The starting design is a 74-residue helical minibinder that lies against a plant 2Fe-2S ferredoxin, mainly through its first and fourth helices.

Target: MLRPILTSSASLCTSGASQHESSPPAEGTETVNITYIDKEGKEHTVAAPIGKSLLEVAHDNEIDLEGACEGSLACSTCHLIFEDEGIYKKLPEPHEDELDMLDLAFGLTDTSRLGCQVLASKELEGARVRIPSASRNFYVDGHKPKPH

Starting binder: PYVHLRALEMMEMNKKFRRDPEMLRLKREVRAGNYVSREDVMRAIMRVLREEGLRVSEKMLMRFFYRMLNWLAQ

Co-folded model of the target and the binder:
Amino acid sequence: MLRPILTSSASLCTSGASQHESSPPAEGTETVNITYIDKEGKEHTVAAPIGKSLLEVAHDNEIDLEGACEGSLACSTCHLIFEDEGIYKKLPEPHEDELDMLDLAFGLTDTSRLGCQVLASKELEGARVRIPSASRNFYVDGHKPKPH
Amino acid sequence: PYVHLRALEMMEMNKKFRRDPEMLRLKREVRAGNYVSREDVMRAIMRVLREEGLRVSEKMLMRFFYRMLNWLAQ
């Protein structure tokens, strides 16, 4: 029975290339504070590592933002609405492929972007992004049945 | 030839559409629960573009149209 002693090389487990302490990204990584407003209107302020997409940041912080195509620009489910026009204007010009997908998005606005295409940057400090909601559109529409 | 508008130029044009008297009338009709046809919205967009001296591709025109439809529904 020679297996147990050598296979219990627990030192290999403890000597893993990276100590997987779930450290906050702040250590050695620049972040910006971004607030997500979810479908229920609840605000989630998170530290977004610079260079991560807003879709990734939402998922890393357990914010319910859909991303059905996982950032491949084959859907519009990661649609986010910037509340501040001034912050929206600081973003790089969206690629035509993003605009084509946005045209299909429910609740499209002038300050709409796909969260998978927007990378956290210093210019986004304090940004507020809203996740579109059918229930919110229901209230804004002002009537349950559309006229026929 | 058609003019291509970048996202920020489209945003400025969308503000002009939303200030247009006919578009504002359409907004009031929607808020009152009345039907507004897609043709009425498109006509208002095209009138404003003409006033601005802009000729845009059908793709760009539809892009304006979808944004206005969403705004009217708010």

Around binder helix 1, A7's backbone hydrogen-bonds to target E93, L8 and M11 pack against target Y88, and K15 and R18 pair with target E85 and D110. On helix 4, K59, R63 and R67 face an acidic stretch of target helix: E96, D100 and D103. All structures and binding outcomes here are computed, and none has been measured.

## Variant 1

R63N+N70A gives a large predicted loss. In the starting design, still the running best, binder R63 forms salt bridges with target E96, D100 and D103, while N70 hydrogen-bonds to the target backbone at G107 and L108. Asparagine lacks arginine's charge and reach, and alanine has no polar side chain. The model cannot place this variant reliably, and either edit could be responsible.

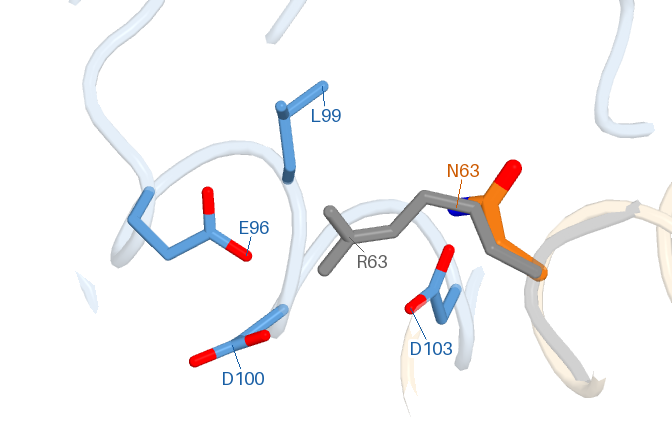
R63N, laid onto the earlier pose, near target E96, D100 and D103, with the old side chain gray, the new one orange and target residues blue. In every panel, a dashed line is a polar contact in that particular model; the text counts only contacts that most of the models share.

## Variant 2

With G33P+R67Y, predicted affinity decreases sharply. Binder R67 pairs with target D103, whereas tyrosine only packs against L108 and T109, and the binder shifts. The missing salt bridge is a plausible cause, though proline may also distort helix 2.

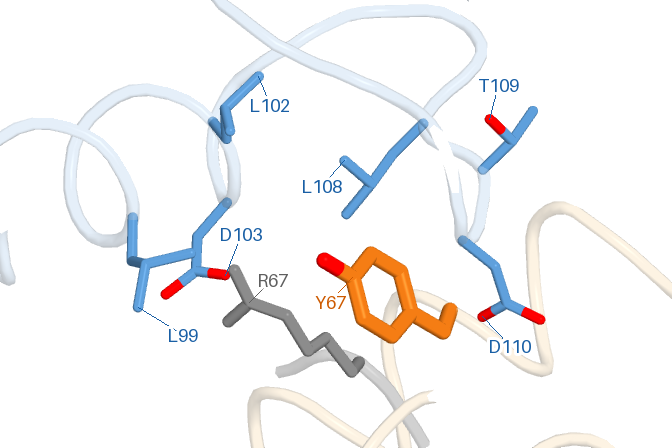
R67Y near target D103, L108 and T109.

## Variant 3

R6T+A7E+R63Q is much less likely to bind, by the model. No dependable pose emerges. Glutamine removes the charge at binder position 63, threonine shortens a side chain resting on target E93, and glutamate at 7 brings negative charge toward that same acid.

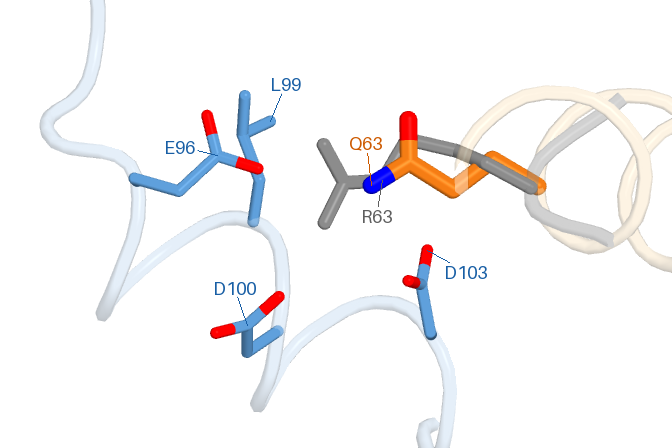
R63Q, laid onto the earlier pose, near target E96, D100 and D103.

## Variant 4

K59S+R67L brings a large predicted loss. The placement becomes uncertain. Binder K59 pairs with target E96 and D100, and R67 with D103, so together these neutral replacements probably leave the acidic helix short of partners.

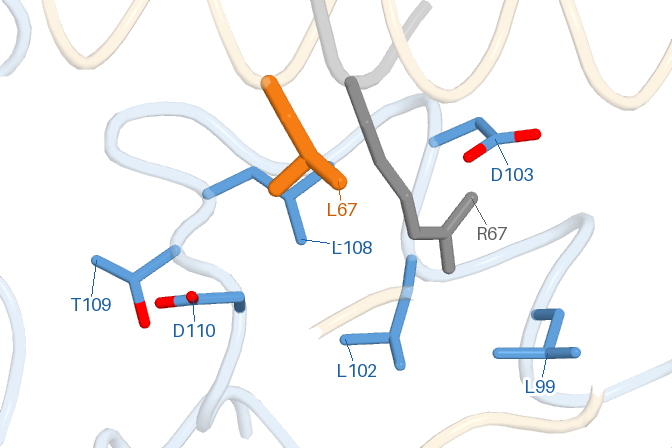
R67L near target D103 and L108.

## Variant 5

Y2L+Y66F leaves predicted affinity about level. Binder position 2 has no lasting contact either way, and F66 packs against target D103 as tyrosine does, suggesting that the hydroxyl is dispensable. The starting design remains the running best.

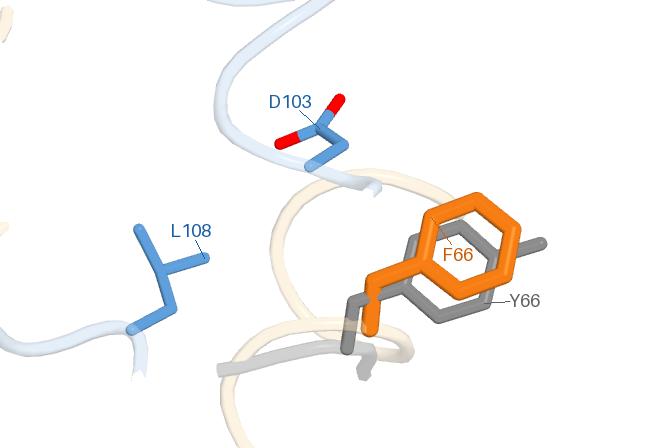
Y66F near target D103 and L108.

## Variant 6

M11L+Y35R makes no real difference to predicted binding. On the binder, leucine at 11 preserves methionine's packing against target E85, Y88 and D110, as suits a similarly sized hydrophobic residue. Loop position 35 has no consistent contact. Neither edit is kept.

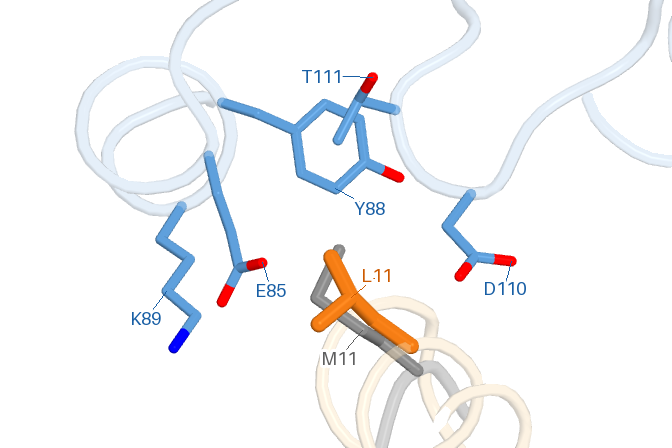
M11L near target E85, Y88 and D110.

## Variant 7

For H4K+R63K, predicted affinity decreases steeply. Binder K63 still pairs with target D100 and D103 but no longer with E96, which K4 picks up instead. Charge alone may be insufficient at 63, where arginine's broad guanidinium group can span more acids, although H4K could also contribute.

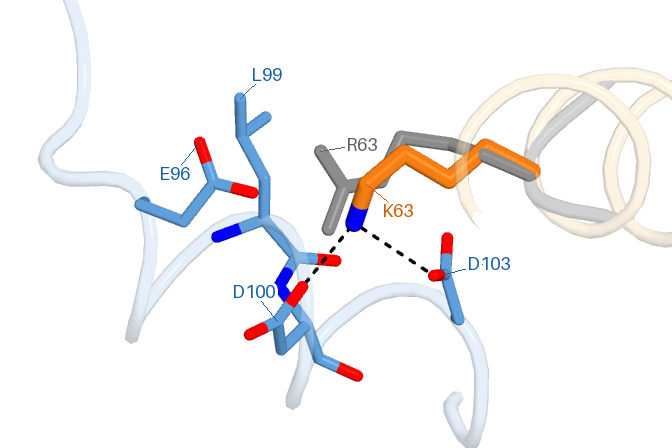
R63K, with the old binder laid onto the new pose, near target E96, D100 and D103.

## Variant 8

K59Q+A73K produces a large predicted loss. The model finds no convincing pose. Glutamine cannot replace binder K59's salt bridges to target E96 and D100, and a long, charged lysine may fit poorly where A73 grazes target V140.

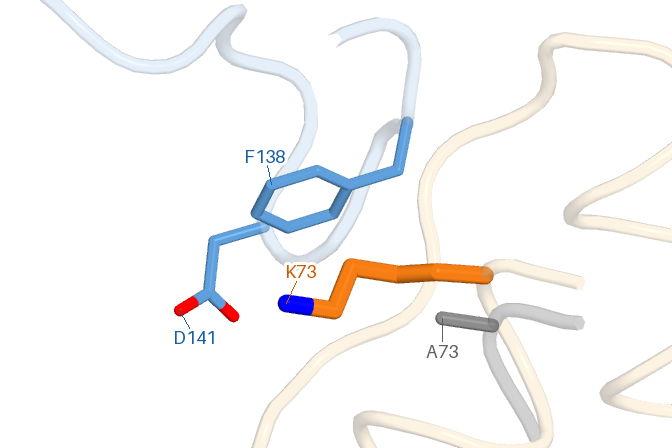
A73K near target F138 and D141.

## Variant 9

V30H+R67Y is less likely to bind, by the model. The binder shifts again, with Y67 resting on target T109 and D110 and the D103 salt bridge gone. Binder position 30 loses only a faint contact. The drop is smaller than in variant 2, but again suggests that 67 needs its charge.

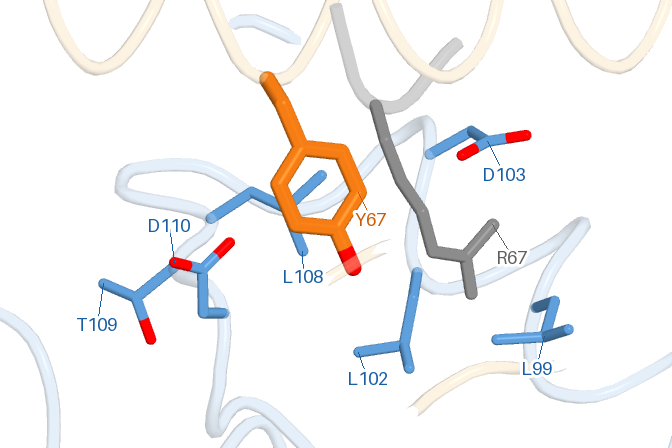
R67Y near target D103, T109 and D110.

## Variant 10

Predicted affinity falls far with L8H+Y35W+R63N. No reliable pose remains to inspect. Binder L8, which packs on target Y88 and K89, becomes more polar, and the loop gains bulk. Losing R63 is a likely contributor, since it recurs among the steep drops.

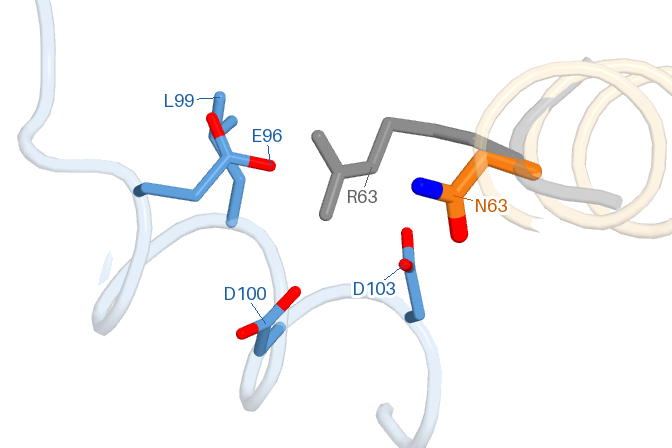
R63N, laid onto the earlier pose, near target E96, D100 and D103.

## Variant 11

A7P+K15E leads to a large predicted loss. The binder's position is unresolved. Proline has no backbone NH and may disrupt A7's hydrogen bond to target E93, while glutamate at 15 would repel target E85, the lysine's partner.

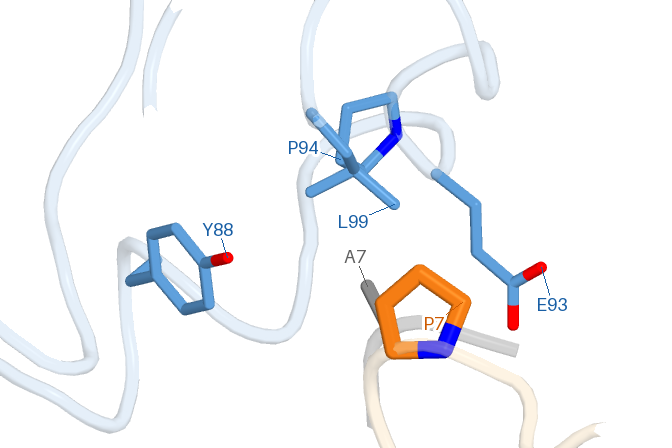
A7P near target E93 and P94.

## Variant 12

M11L+R18K gives a predicted gain. Binder L11 keeps methionine's contacts and adds target K89, while K18 preserves the salt bridge to D110. Elsewhere, binder A73 settles against target F138 and L8 leaves Y88. M11L brings no gain in variant 6, so R18K or the combination may matter, but these small contact changes do not settle why. Both edits enter the running best.

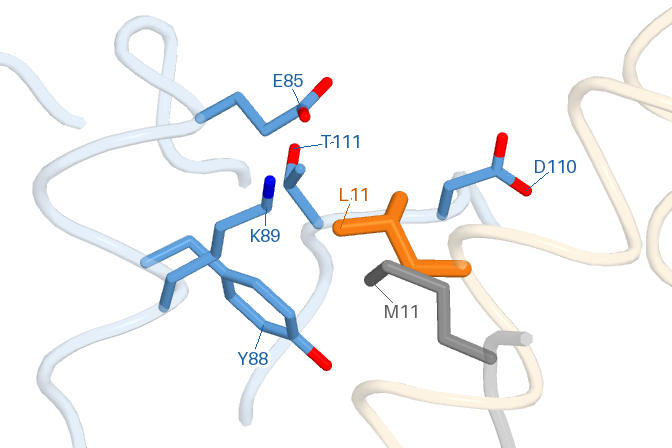
M11L near target E85, Y88, K89 and D110.

## Variant 13

R63H+L72K is far less likely to bind than the new running best, by the model. Its pose is uncertain. Histidine is short and mostly uncharged, probably a poor substitute for binder R63 among the target's acids. L72K also puts charge where leucine brushes target F138.

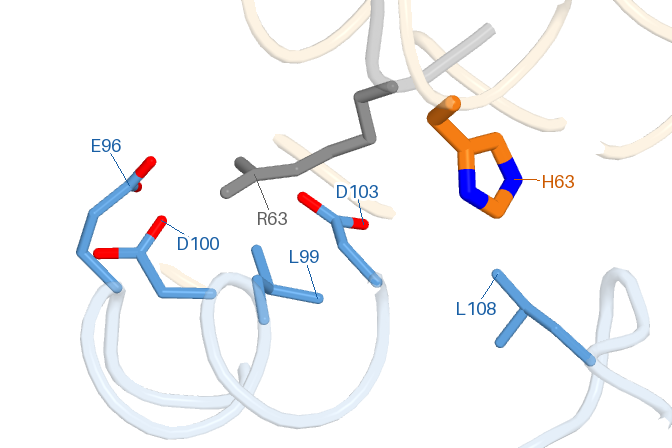
R63H, laid onto the earlier pose, near target E96, D100 and D103.

## Variant 14

With Y2L+F65Y, predicted affinity increases. Binder F65 has no stable contact, but tyrosine, with its added hydroxyl, hydrogen-bonds to target D141 and packs against it. Position 2 still has no lasting contact, making F65Y the likelier explanation, though it is not tested alone. Both edits carry forward.

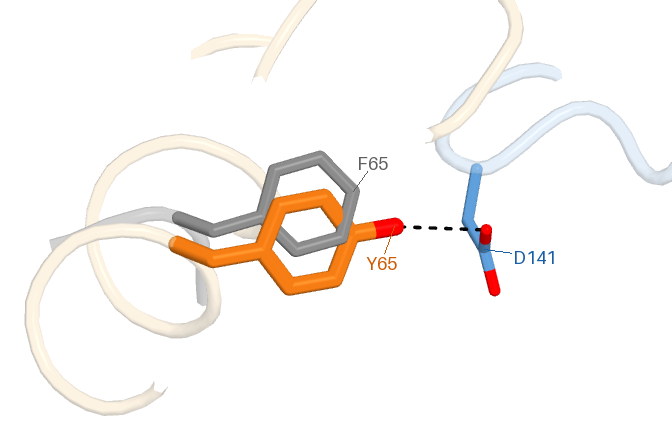
F65Y near target D141.

## Variant 15

N14D+K15R results in a large predicted loss. The model cannot settle on a pose. Binder N14 hydrogen-bonds to target D110, so aspartate would set acid against acid. Arginine keeps the charge that pairs with target E85, but its bulk near target K89 may also cost something.

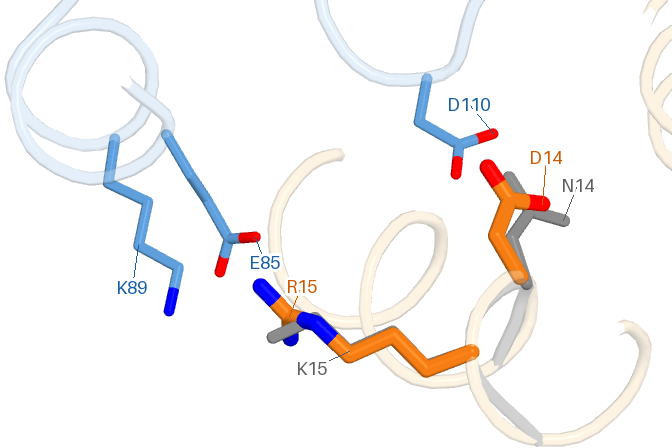
K15R and N14D, laid onto the earlier pose, near target E85, K89 and D110.

## Variant 16

L8K+G33S+Y35R is more likely to bind, by the model. Binder position 8 trades packing on target Y88 and K89 for a hydrogen bond to K89's backbone. S33 and R35 make little contact themselves, but nearby binder V30 and N34 now pack on target F138, and N34 hydrogen-bonds to R136. Binder N70 loses its packing on target G107. The gain could come from either region, and all three edits join the running best.

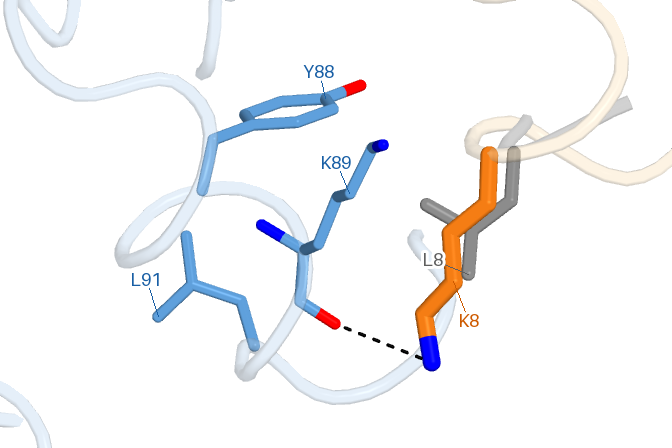
L8K near target Y88 and K89.

## Variant 17

K8G+L11A causes a steep decrease in predicted affinity. The binder loses K8's hydrogen bond to target K89, and alanine at 11 no longer reaches Y88 and only grazes E85 and D110. Both side chains are probably too small to hold this patch, and glycine may also loosen helix 1.

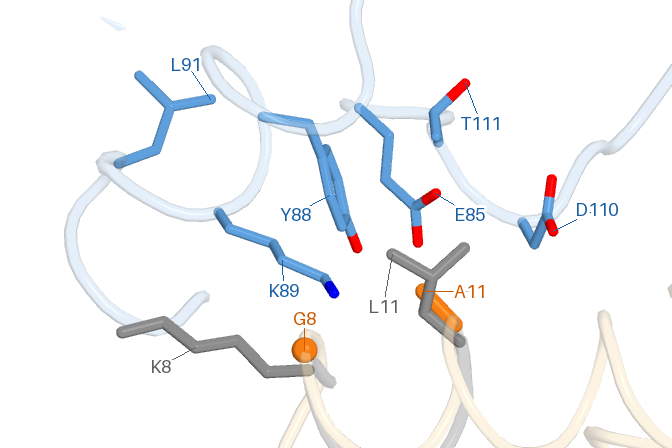
L11A and K8G near target E85, Y88, K89 and D110.

## Variant 18

K8S+K15E yields a large predicted loss. Serine at binder position 8 only brushes target K89 and E93, without lysine's hydrogen bond. E15 replaces the salt bridge to target E85 with negative charge close to both E85 and D110, a likely source of repulsion.

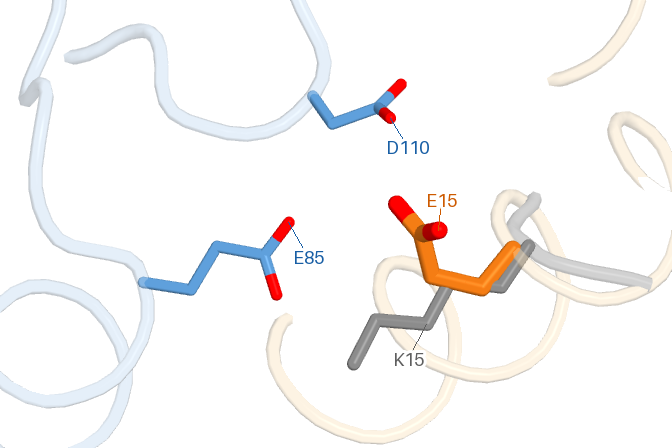
K15E near target E85 and D110.

## The resulting design

Variant 16 is the best overall, with a confidently modelled interface and a large predicted gain over the start. It carries Y2L+L8K+M11L+R18K+G33S+Y35R+F65Y.

Final binder: PLVHLRAKEMLEMNKKFKRDPEMLRLKREVRASNRVSREDVMRAIMRVLREEGLRVSEKMLMRFYYRMLNWLAQ

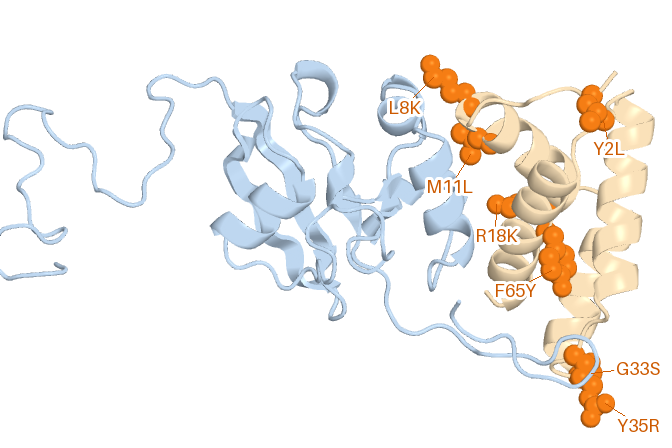
The whole final complex, with the target pale blue, the binder pale orange and side chains that differ from the start as orange spheres.

## What this target wants

The predictions favor positive charge against the target's acidic helix: binder K59, R63 and R67 facing E96, D100 and D103. Every variant replacing one of these fares worse, even with lysine at 63, though other edits always accompany the change. Either tyrosine or phenylalanine suits binder position 66, and N70 supplies a hydrogen bond to the target backbone at L108.

On binder helix 1, the model favors alanine at 7, lysine at 8 reaching target K89's backbone, and a substantial hydrophobic side chain at 11 against target Y88. Binder N14, K15 and K18 complement target E85 and D110.

The target loop from R136 to D141 offers further modelled contact. Binder V30, V36, L69 and A73 pack on F138, while N34 and V36 pair backbone to backbone with the loop. Tyrosine at binder position 65 accompanies a predicted gain, although its bond to D141 is absent from the final model.

The predictions argue against acids at binder positions 7, 14 and 15, proline at 7, very small side chains at 8 and 11, and neutral residues facing the acidic helix.